Editing a minibinder against the UPF0102 protein Noc_0355

The target was the UPF0102 protein Noc_0355 from Nitrosococcus oceani, with this sequence: MKPATHRDKGEQAEQLACHYLQARGLRLTQRNYHCRLGEIDLIMEDRESLVFIEVRYRRKGRFGDAIDSITPAKQARLIAAAQHYLQRTGGAQNKPCRFDVVGITSEKGADNIMWLRDAFRVES

The starting design was a minibinder of 68 residues: MFRMRSIGDLVEIEVPDPDIRAYLFRMDDELYLLIDYPDEDGEEMGVIFRVSDEEDALRRLREFLRAR

Structure prediction before any mutation:
Amino acid sequence: MKPATHRDKGEQAEQLACHYLQARGLRLTQRNYHCRLGEIDLIMEDRESLVFIEVRYRRKGRFGDAIDSITPAKQARLIAAAQHYLQRTGGAQNKPCRFDVVGITSEKGADNIMWLRDAFRVES
Amino acid sequence: MFRMRSIGDLVEIEVPDPDIRAYLFRMDDELYLLIDYPDEDGEEMGVIFRVSDEEDALRRLREFLRAR
Repeated sequence: MKPATHRDKGEQAEQLACHYLQARGLRLTQRNYHCRLGEIDLIMEDRESLVFIEVRYRRKGRFGDAIDSITPAKQARLIAAAQHYLQRTGGAQNKPCRFDVVGITSEKGADNIMWLRDAFRVES
Repeated sequence: MFRMRSIGDLVEIEVPDPDIRAYLFRMDDELYLLIDYPDEDGEEMGVIFRVSDEEDALRRLREFLRAR
């Protein structure tokens, strides 16, 4: 059988992160938002916030590596993509926005998930 | 012993520990067990196992609960 492992591990990691966050009460708005300015892996709603999520995957993790790797250049692209998304959708809910990171580390037949809320701030 | 209920695309497995939540879900025709738990410092953690069926999931869950 051809498992999804023939696909990009990043896609699998995004799906795992999505299920994890849904279990924690977030609601999916959109996956894989792309524009010329950048891309966002997951866009979800927490009751009080619109959440833009970067998903990071490491097969064998040095502890913390998935969380620590957001460069200023990547942050800028995430912010630009988020602003583009908000313009297109009108920001109708007047919710504050935040950027989260979900790090996934594969270990001994399991995937460990770390969720960093408010990984970096954008003034509203 | 473990009671189950659907929550959207997830099936929650009722767990006697109030700090731990467990869920089953399918992705790409594979079954997964998600365990949401606090670590030693109280940090919110998740672990996901790919499991072969419900019985395998419950076995993994029991092992996890015993190891705490």

The site had two parts. One was a helical surface of the target, where Leu16, His19, Tyr20 and Ala23 offered places for hydrophobic packing and Arg24 supplied a positive charge. The binder laid the face of its sheet across this surface. The other was a stretch of target strand around Asp111 and Ile113, which paired with the binder's fifth strand through backbone hydrogen bonds. All the structures and binding outcomes here were computational estimates, and none was measured.

The first mutant, D36Y, came out far behind the starting design in the prediction. Asp36, on the binder's fourth strand, had formed a salt bridge with the target's Arg24. With tyrosine there, the binder could not be placed reliably on the target. Exchanging a small acid for a large neutral ring probably cost a useful charge pairing.

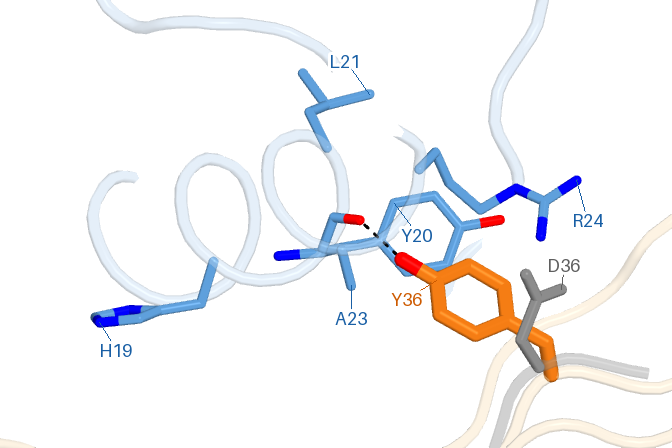
D36Y is shown with the old side chain in gray, the new one in orange, and target residues including Tyr20, Ala23 and Arg24 in blue. Each close-up shows one of several predicted models, with close polar atoms joined by dashes; the text counts only contacts that most of the models share.

M45F+I48Y was predicted to be strongly deleterious. Both edits lay on the binder's fifth strand, where Met45 had only grazed the target, while Ile48 had rested against the target's Leu16 and Ile113 and paired its backbone with Asp111. No dependable complex emerged. Tyrosine may have been too large for position 48, but its effect could not be separated from that of M45F.

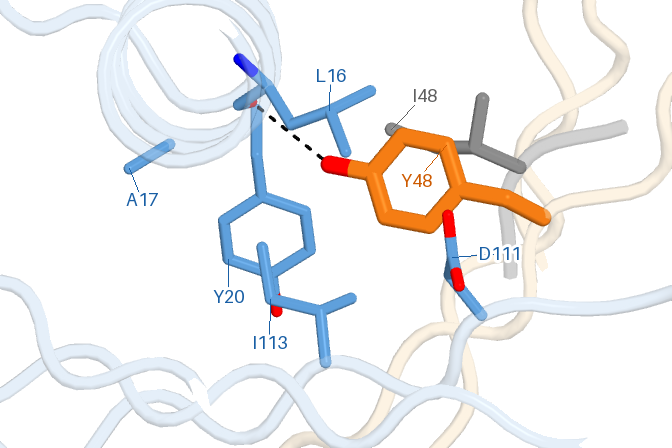
I48Y is shown near the target's Leu16, Tyr20, Asp111 and Ile113.

F49Y came out ahead in the prediction and was carried forward. This fifth-strand residue lay against the target's Ala110 both as phenylalanine and as tyrosine. The edit kept the aromatic ring and added a hydroxyl, which can suit a partly exposed position, but the unchanged contact did not explain the gain.

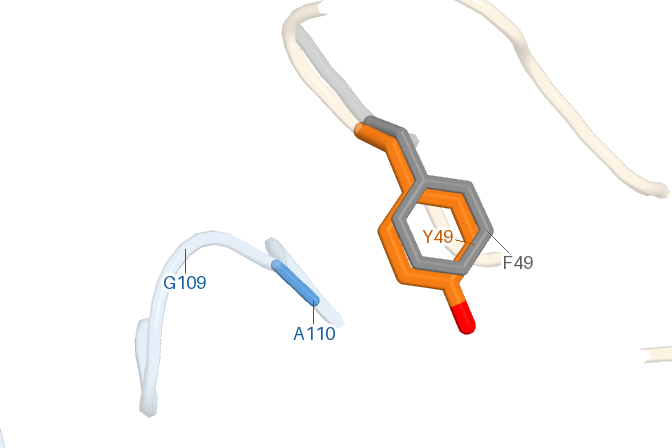
F49Y is shown beside the target's Gly109 and Ala110.

On that new background, L34W+I48L fell far behind in the prediction. The binder's Leu34, on the fourth strand, had sat against the target's Tyr20, and Ile48 against the target's Leu16 and Ile113. Both replacements were hydrophobic, yet the mutant had no trustworthy placement. This suggested that size or shape mattered at one or both positions.

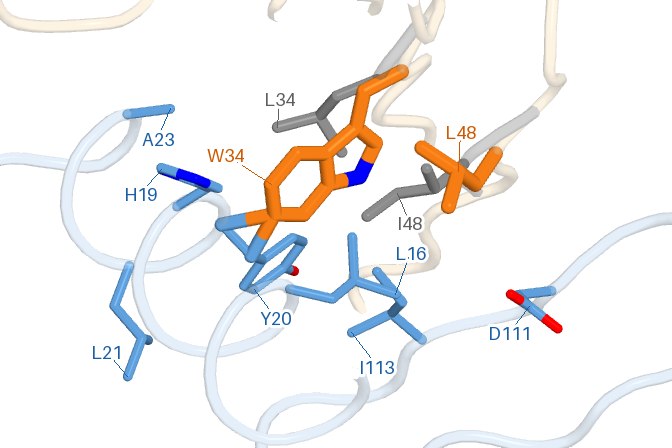
L34W+I48L is shown with the target's Leu16, Tyr20, Asp111 and Ile113.

For E44V+G46A, the predicted effect was severely deleterious. On the binder's fifth strand, Glu44 had made salt bridges with the target's Arg24 and Arg117, and Gly46 had shared a backbone hydrogen bond with the target's Ile113. The edits removed a charge and added a methyl group along the strand pairing. Either could have been why the modelled complex became uncertain.

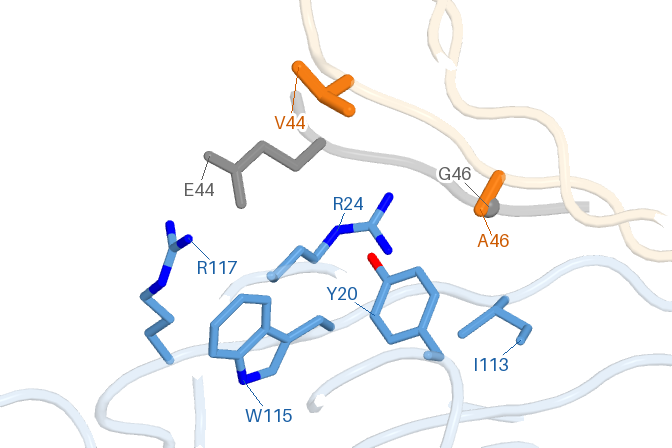
E44V+G46A is shown among the target's Tyr20, Arg24, Ile113, Trp115 and Arg117.

F25L+R26Y, on the binder's third strand, came out far behind in the prediction. Phe25 had covered the target's Leu16 and His19, whereas Arg26 had only brushed His19. The mutant gave no reliable arrangement to inspect. Loss of the phenylalanine ring seemed the likelier cause, although the paired edits left that open.

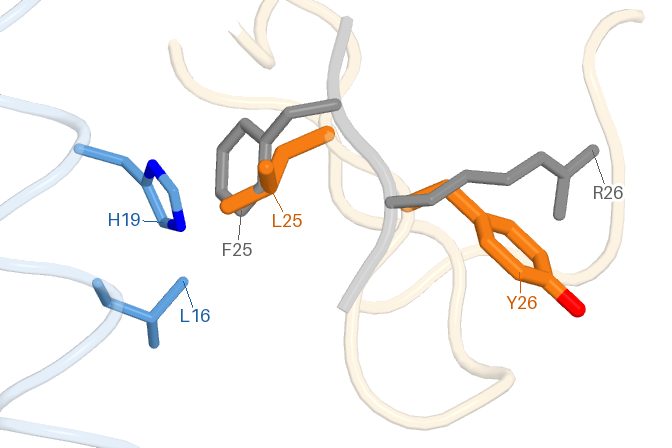
F25L+R26Y is shown next to the target's Leu16 and His19.

F25N alone was also predicted to be strongly deleterious. A small polar amide replaced the ring that had lain over the target's Leu16 and His19, and the binder's position again became uncertain. Taken with the preceding mutant, this suggested that this part of the helix favored a broad nonpolar partner, perhaps specifically an aromatic one.

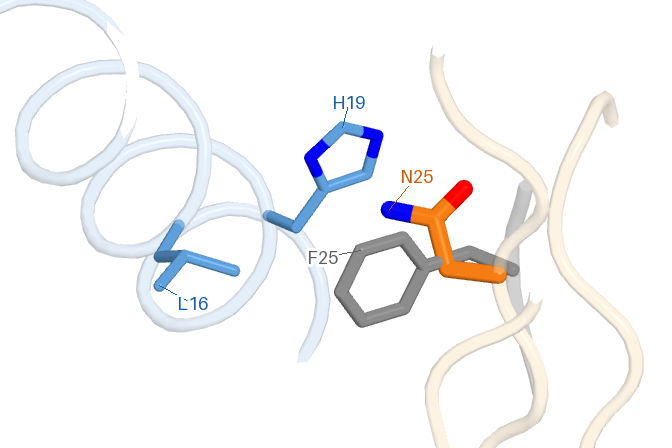
F25N is shown laid onto the earlier design's pose, beside the target's Leu16 and His19.

I20V was predicted to be neutral and was not kept. Position 20 lay in a binder loop, and neither isoleucine nor valine made lasting contact with the target. Trimming one carbon there apparently mattered little to the interface.

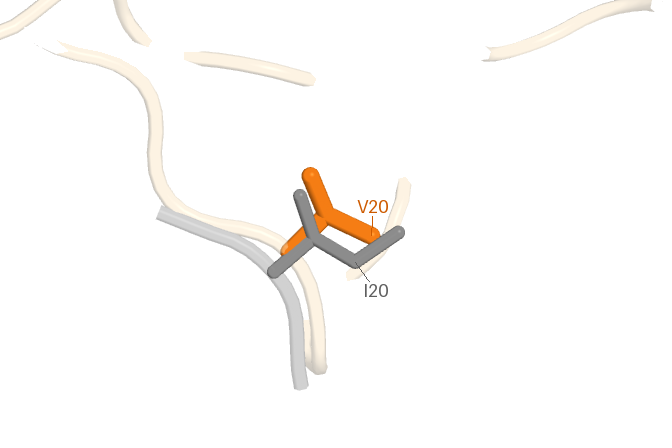
I20V is shown with no target residue close enough to be drawn.

D36Y+E44Y came out behind the best design so far in the prediction. The binder's Asp36 and Glu44 had both formed salt bridges with the target's Arg24, and Glu44 had reached Arg117 too. In the mutant, Tyr36 leaned on the target's Tyr20 and Arg24 and hydrogen bonded to that arginine, while Tyr44 found no stable partner. The new contacts apparently did not make up for those surrendered by the acids.

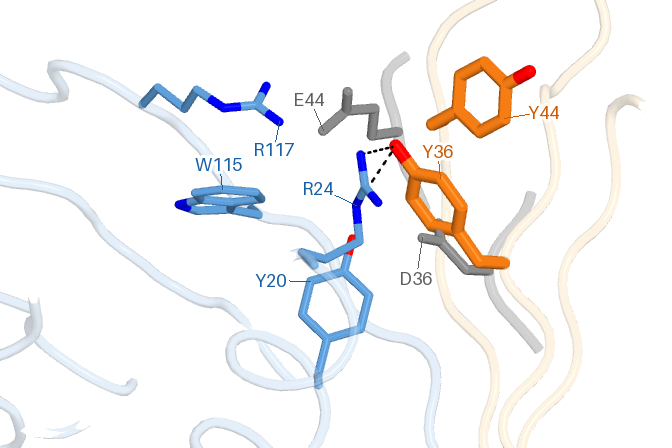
D36Y+E44Y is shown with the target's Tyr20, Arg24, Trp115 and Arg117.

The prediction put Y23I far behind. Tyr23, on the binder's third strand, had rested on the target's Ala23 and hydrogen bonded to its backbone. With isoleucine, no convincing complex was found. A shorter side chain that branches close to the backbone may have lacked the reach or shape needed to meet the helix here.

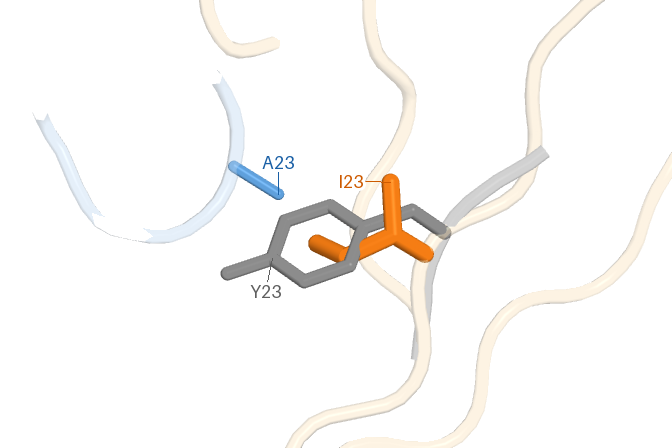
Y23I is shown beside the target's Ala23.

G46A, now on its own, was predicted to be severely deleterious. The binder's Gly46 had paired with the backbone of the target's Ile113, and adding a methyl group was enough to leave the docking unresolved. Alanine can make the same backbone hydrogen bonds as glycine, so the likely problem was a lack of room. This edit could also have accounted for the result of E44V+G46A.

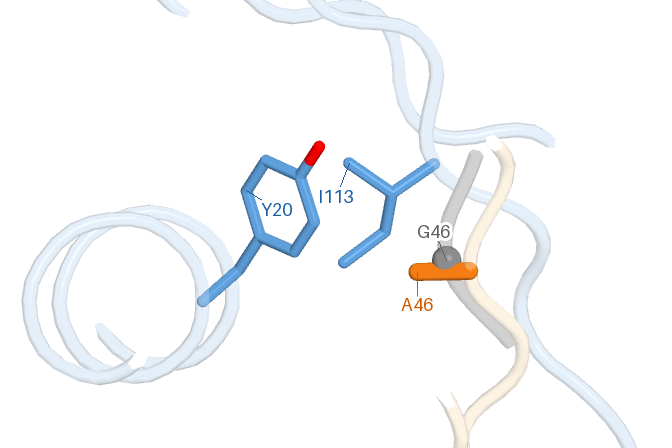
G46A is shown near the target's Tyr20 and Ile113.

Y23M+I48N came out behind in the prediction. The binder's Met23 still touched the target's Ala23 but lacked tyrosine's hydrogen bond, and the binder's Arg21 now bonded to that backbone instead. Asn48 kept the backbone pairing with the target's Asp111 and the contact with Leu16, but lost the contact with Ile113. A polar amide was plausibly a poor match for those hydrophobic residues, though either edit could have contributed.

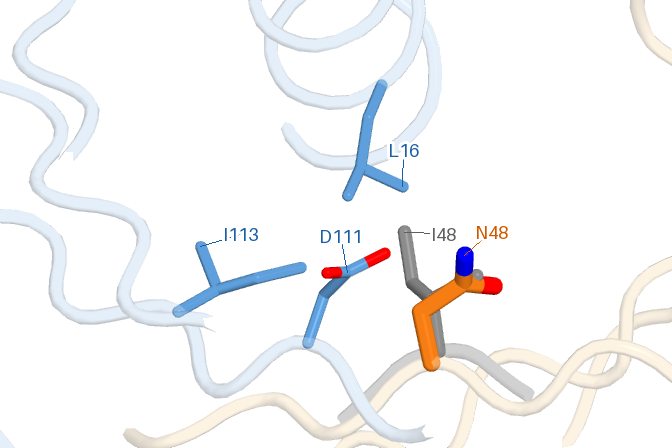
I48N is shown with the target's Leu16, Asp111 and Ile113.

L10F was predicted to be beneficial, and it joined F49Y in the best design so far. From the binder's second strand, Leu10 had reached only the target's Ala23, whereas phenylalanine spread across His19, Gln22 and Ala23. The binder's Met27 also gained contact with the target's His19. Wider coverage of the helix probably explained the gain. Meanwhile, the binder's Tyr23 lost its hydrogen bond to the target backbone, so that bond appeared dispensable.

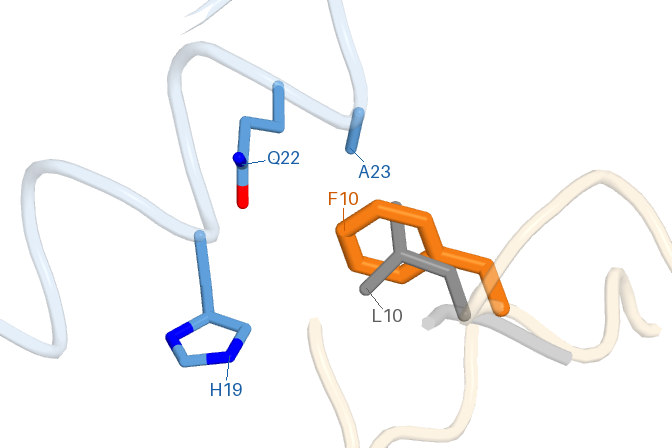
L10F is shown against the target's His19, Gln22 and Ala23.

E44L fell far behind this new design in the prediction. Leucine stayed against the target's Arg24 and added contact with Trp115, but it could not keep glutamate's salt bridge to Arg24. The neighboring binder residue, Met45, also lost contact with the target's Phe63. In this setting, the added nonpolar contact seemed too little to offset those losses.

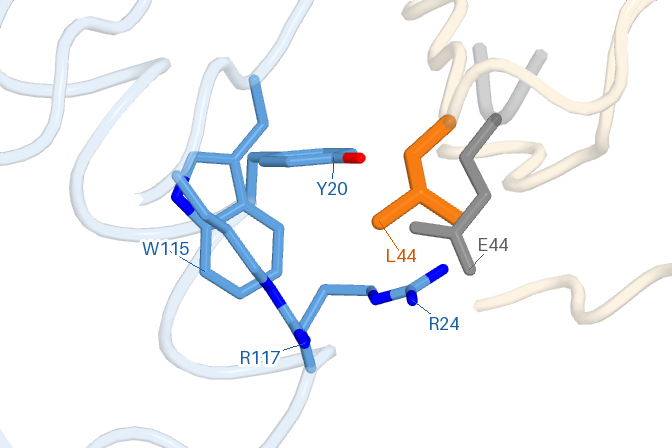
E44L is shown among the target's Tyr20, Arg24, Trp115 and Arg117.

Y32A+E44L was likewise predicted to be strongly deleterious. Tyr32, on the binder's fourth strand, had lain against the target's Leu16, and alanine made no consistent contact in its place. Leu44 lacked the salt bridge and this time only skimmed the target's Arg24. Since E44L had already done badly alone, the result said little about the cost of Y32A.

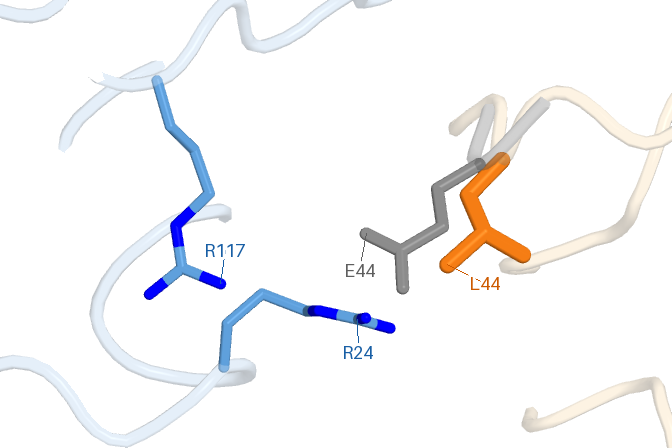
E44L is shown beside the target's Arg24 and Arg117.

Y32R came out ahead in the prediction and was kept alongside L10F and F49Y. The arginine made only glancing contact with the target's Leu16 and Asp111, giving up tyrosine's firmer packing against Leu16. Elsewhere, the binder's Arg50 gained a backbone hydrogen bond with the target's Gly109. The benefit may have come from this longer strand pairing, perhaps helped by a positive charge near Asp111, but the direct contacts of Arg32 did not establish a cause.

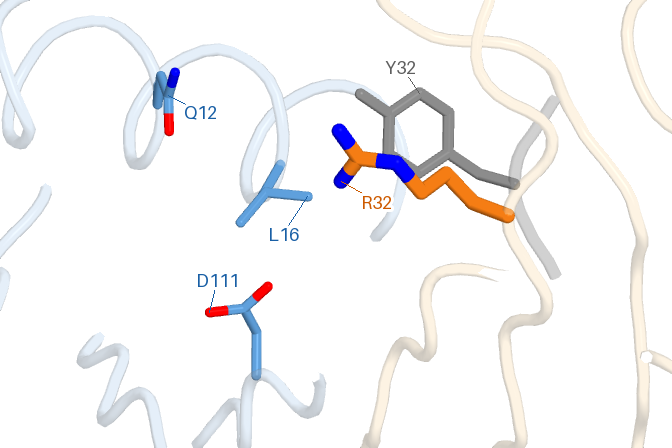
Y32R is shown near the target's Gln12, Leu16 and Asp111.

With D36W, the predicted effect was strongly deleterious. Tryptophan lay across the target's Tyr20, Ala23 and Arg24, but the salt bridge from the binder's Asp36 to Arg24 was gone. Every mutant with an aromatic ring at this position had fallen behind, which suggested that a compact negative charge was worth more here than extra contact surface.

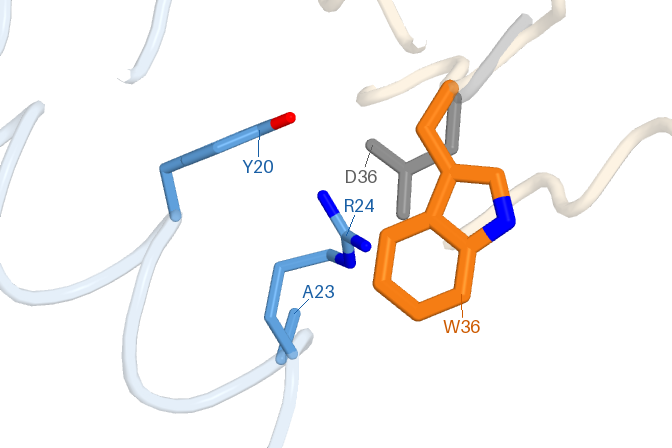
D36W is shown with the target's Tyr20, Ala23 and Arg24.

M27T came out far behind in the prediction. Met27, on the binder's third strand, had stretched along the target's Gln15, Leu16 and His19, and threonine replaced that packing with a hydrogen bond to Gln15. The binder's Arg32 settled against the target's Leu16, while Arg50 lost its backbone bond to the target's Gly109. The long, flexible methionine probably filled a space that a short polar residue could not.

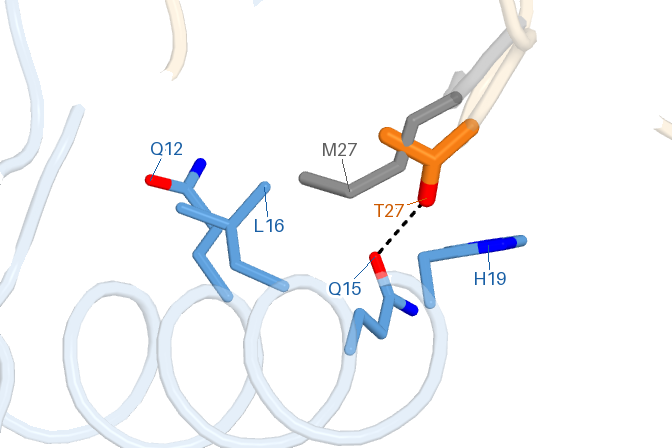
M27T is shown beside the target's Gln12, Gln15, Leu16 and His19.

E43N+E44L was predicted to be beneficial, and both edits were kept. On the binder's fifth strand, Glu43 had made no persistent contact, whereas Asn43 met the target's Met114. Leu44 gave up the salt bridge but nestled against the target's Arg24, Trp115 and Arg117, and its backbone hydrogen bonded to that of Trp115. The backbone of the binder's Met45 also gained a hydrogen bond to the target's Tyr20. Since E44L alone had come out far behind, Asn43 may have let the strand settle so that leucine became useful. However, E43N was never tried alone, and Y32R had been added in the meantime, so the credit could not go to a single edit.

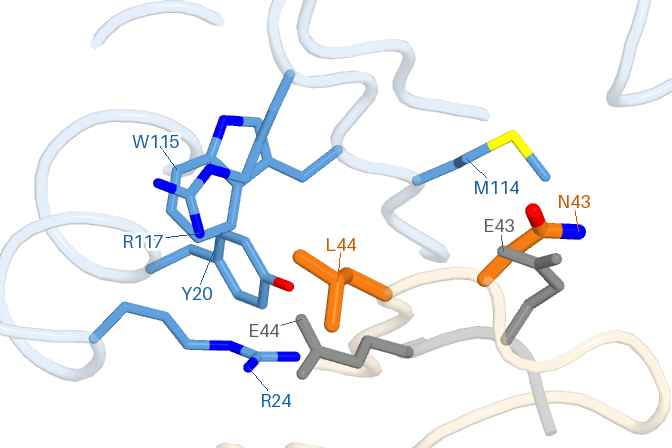
E43N+E44L is shown among the target's Tyr20, Arg24, Met114, Trp115 and Arg117.

The best design overall carried L10F+Y32R+E43N+E44L+F49Y. It came out far ahead of the starting design in the prediction, and its interface was modelled with confidence.

Its sequence was: MFRMRSIGDFVEIEVPDPDIRAYLFRMDDELRLLIDYPDEDGNLMGVIYRVSDEEDALRRLREFLRAR

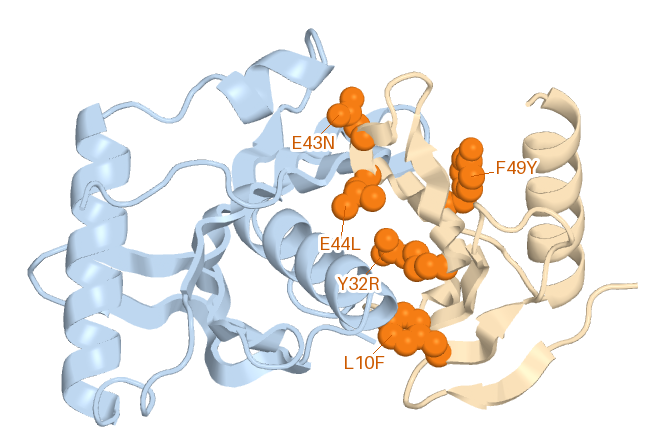
The whole final complex is shown with the target in pale blue, the binder in pale orange, and the side chains that differ from the start as orange spheres.

Over the target's helix, the predictions favored a binder with broad, mostly nonpolar side chains: phenylalanine at positions 10 and 25, tyrosine at 23 and methionine at 27. Leu34 remained against the target's Tyr20, though it was changed only as part of a pair. Facing the target's Arg24, they favored a small acid at binder position 36. The final model also held a salt bridge from the binder's Asp28 to the target's Arg7, which no edit tested.

Along the target's strand, the predictions favored backbone pairing that extended from Gly109 to Trp115. On the binder, this went with glycine at 46, isoleucine at 48, tyrosine at 49 and arginine nearby at 32, with Met45 lying against the target's Phe63 and Met114. Leucine at binder position 44 was favored over glutamate only in the design that also had Asn43 and Arg32. The changes to avoid, by these predictions, were added bulk at 46, an aromatic ring at 36, isoleucine at 23, short polar side chains at 25 or 27, and an isolated swap of Glu44 for leucine. Replacing Ile48 also looked risky, although that evidence came entirely from paired edits.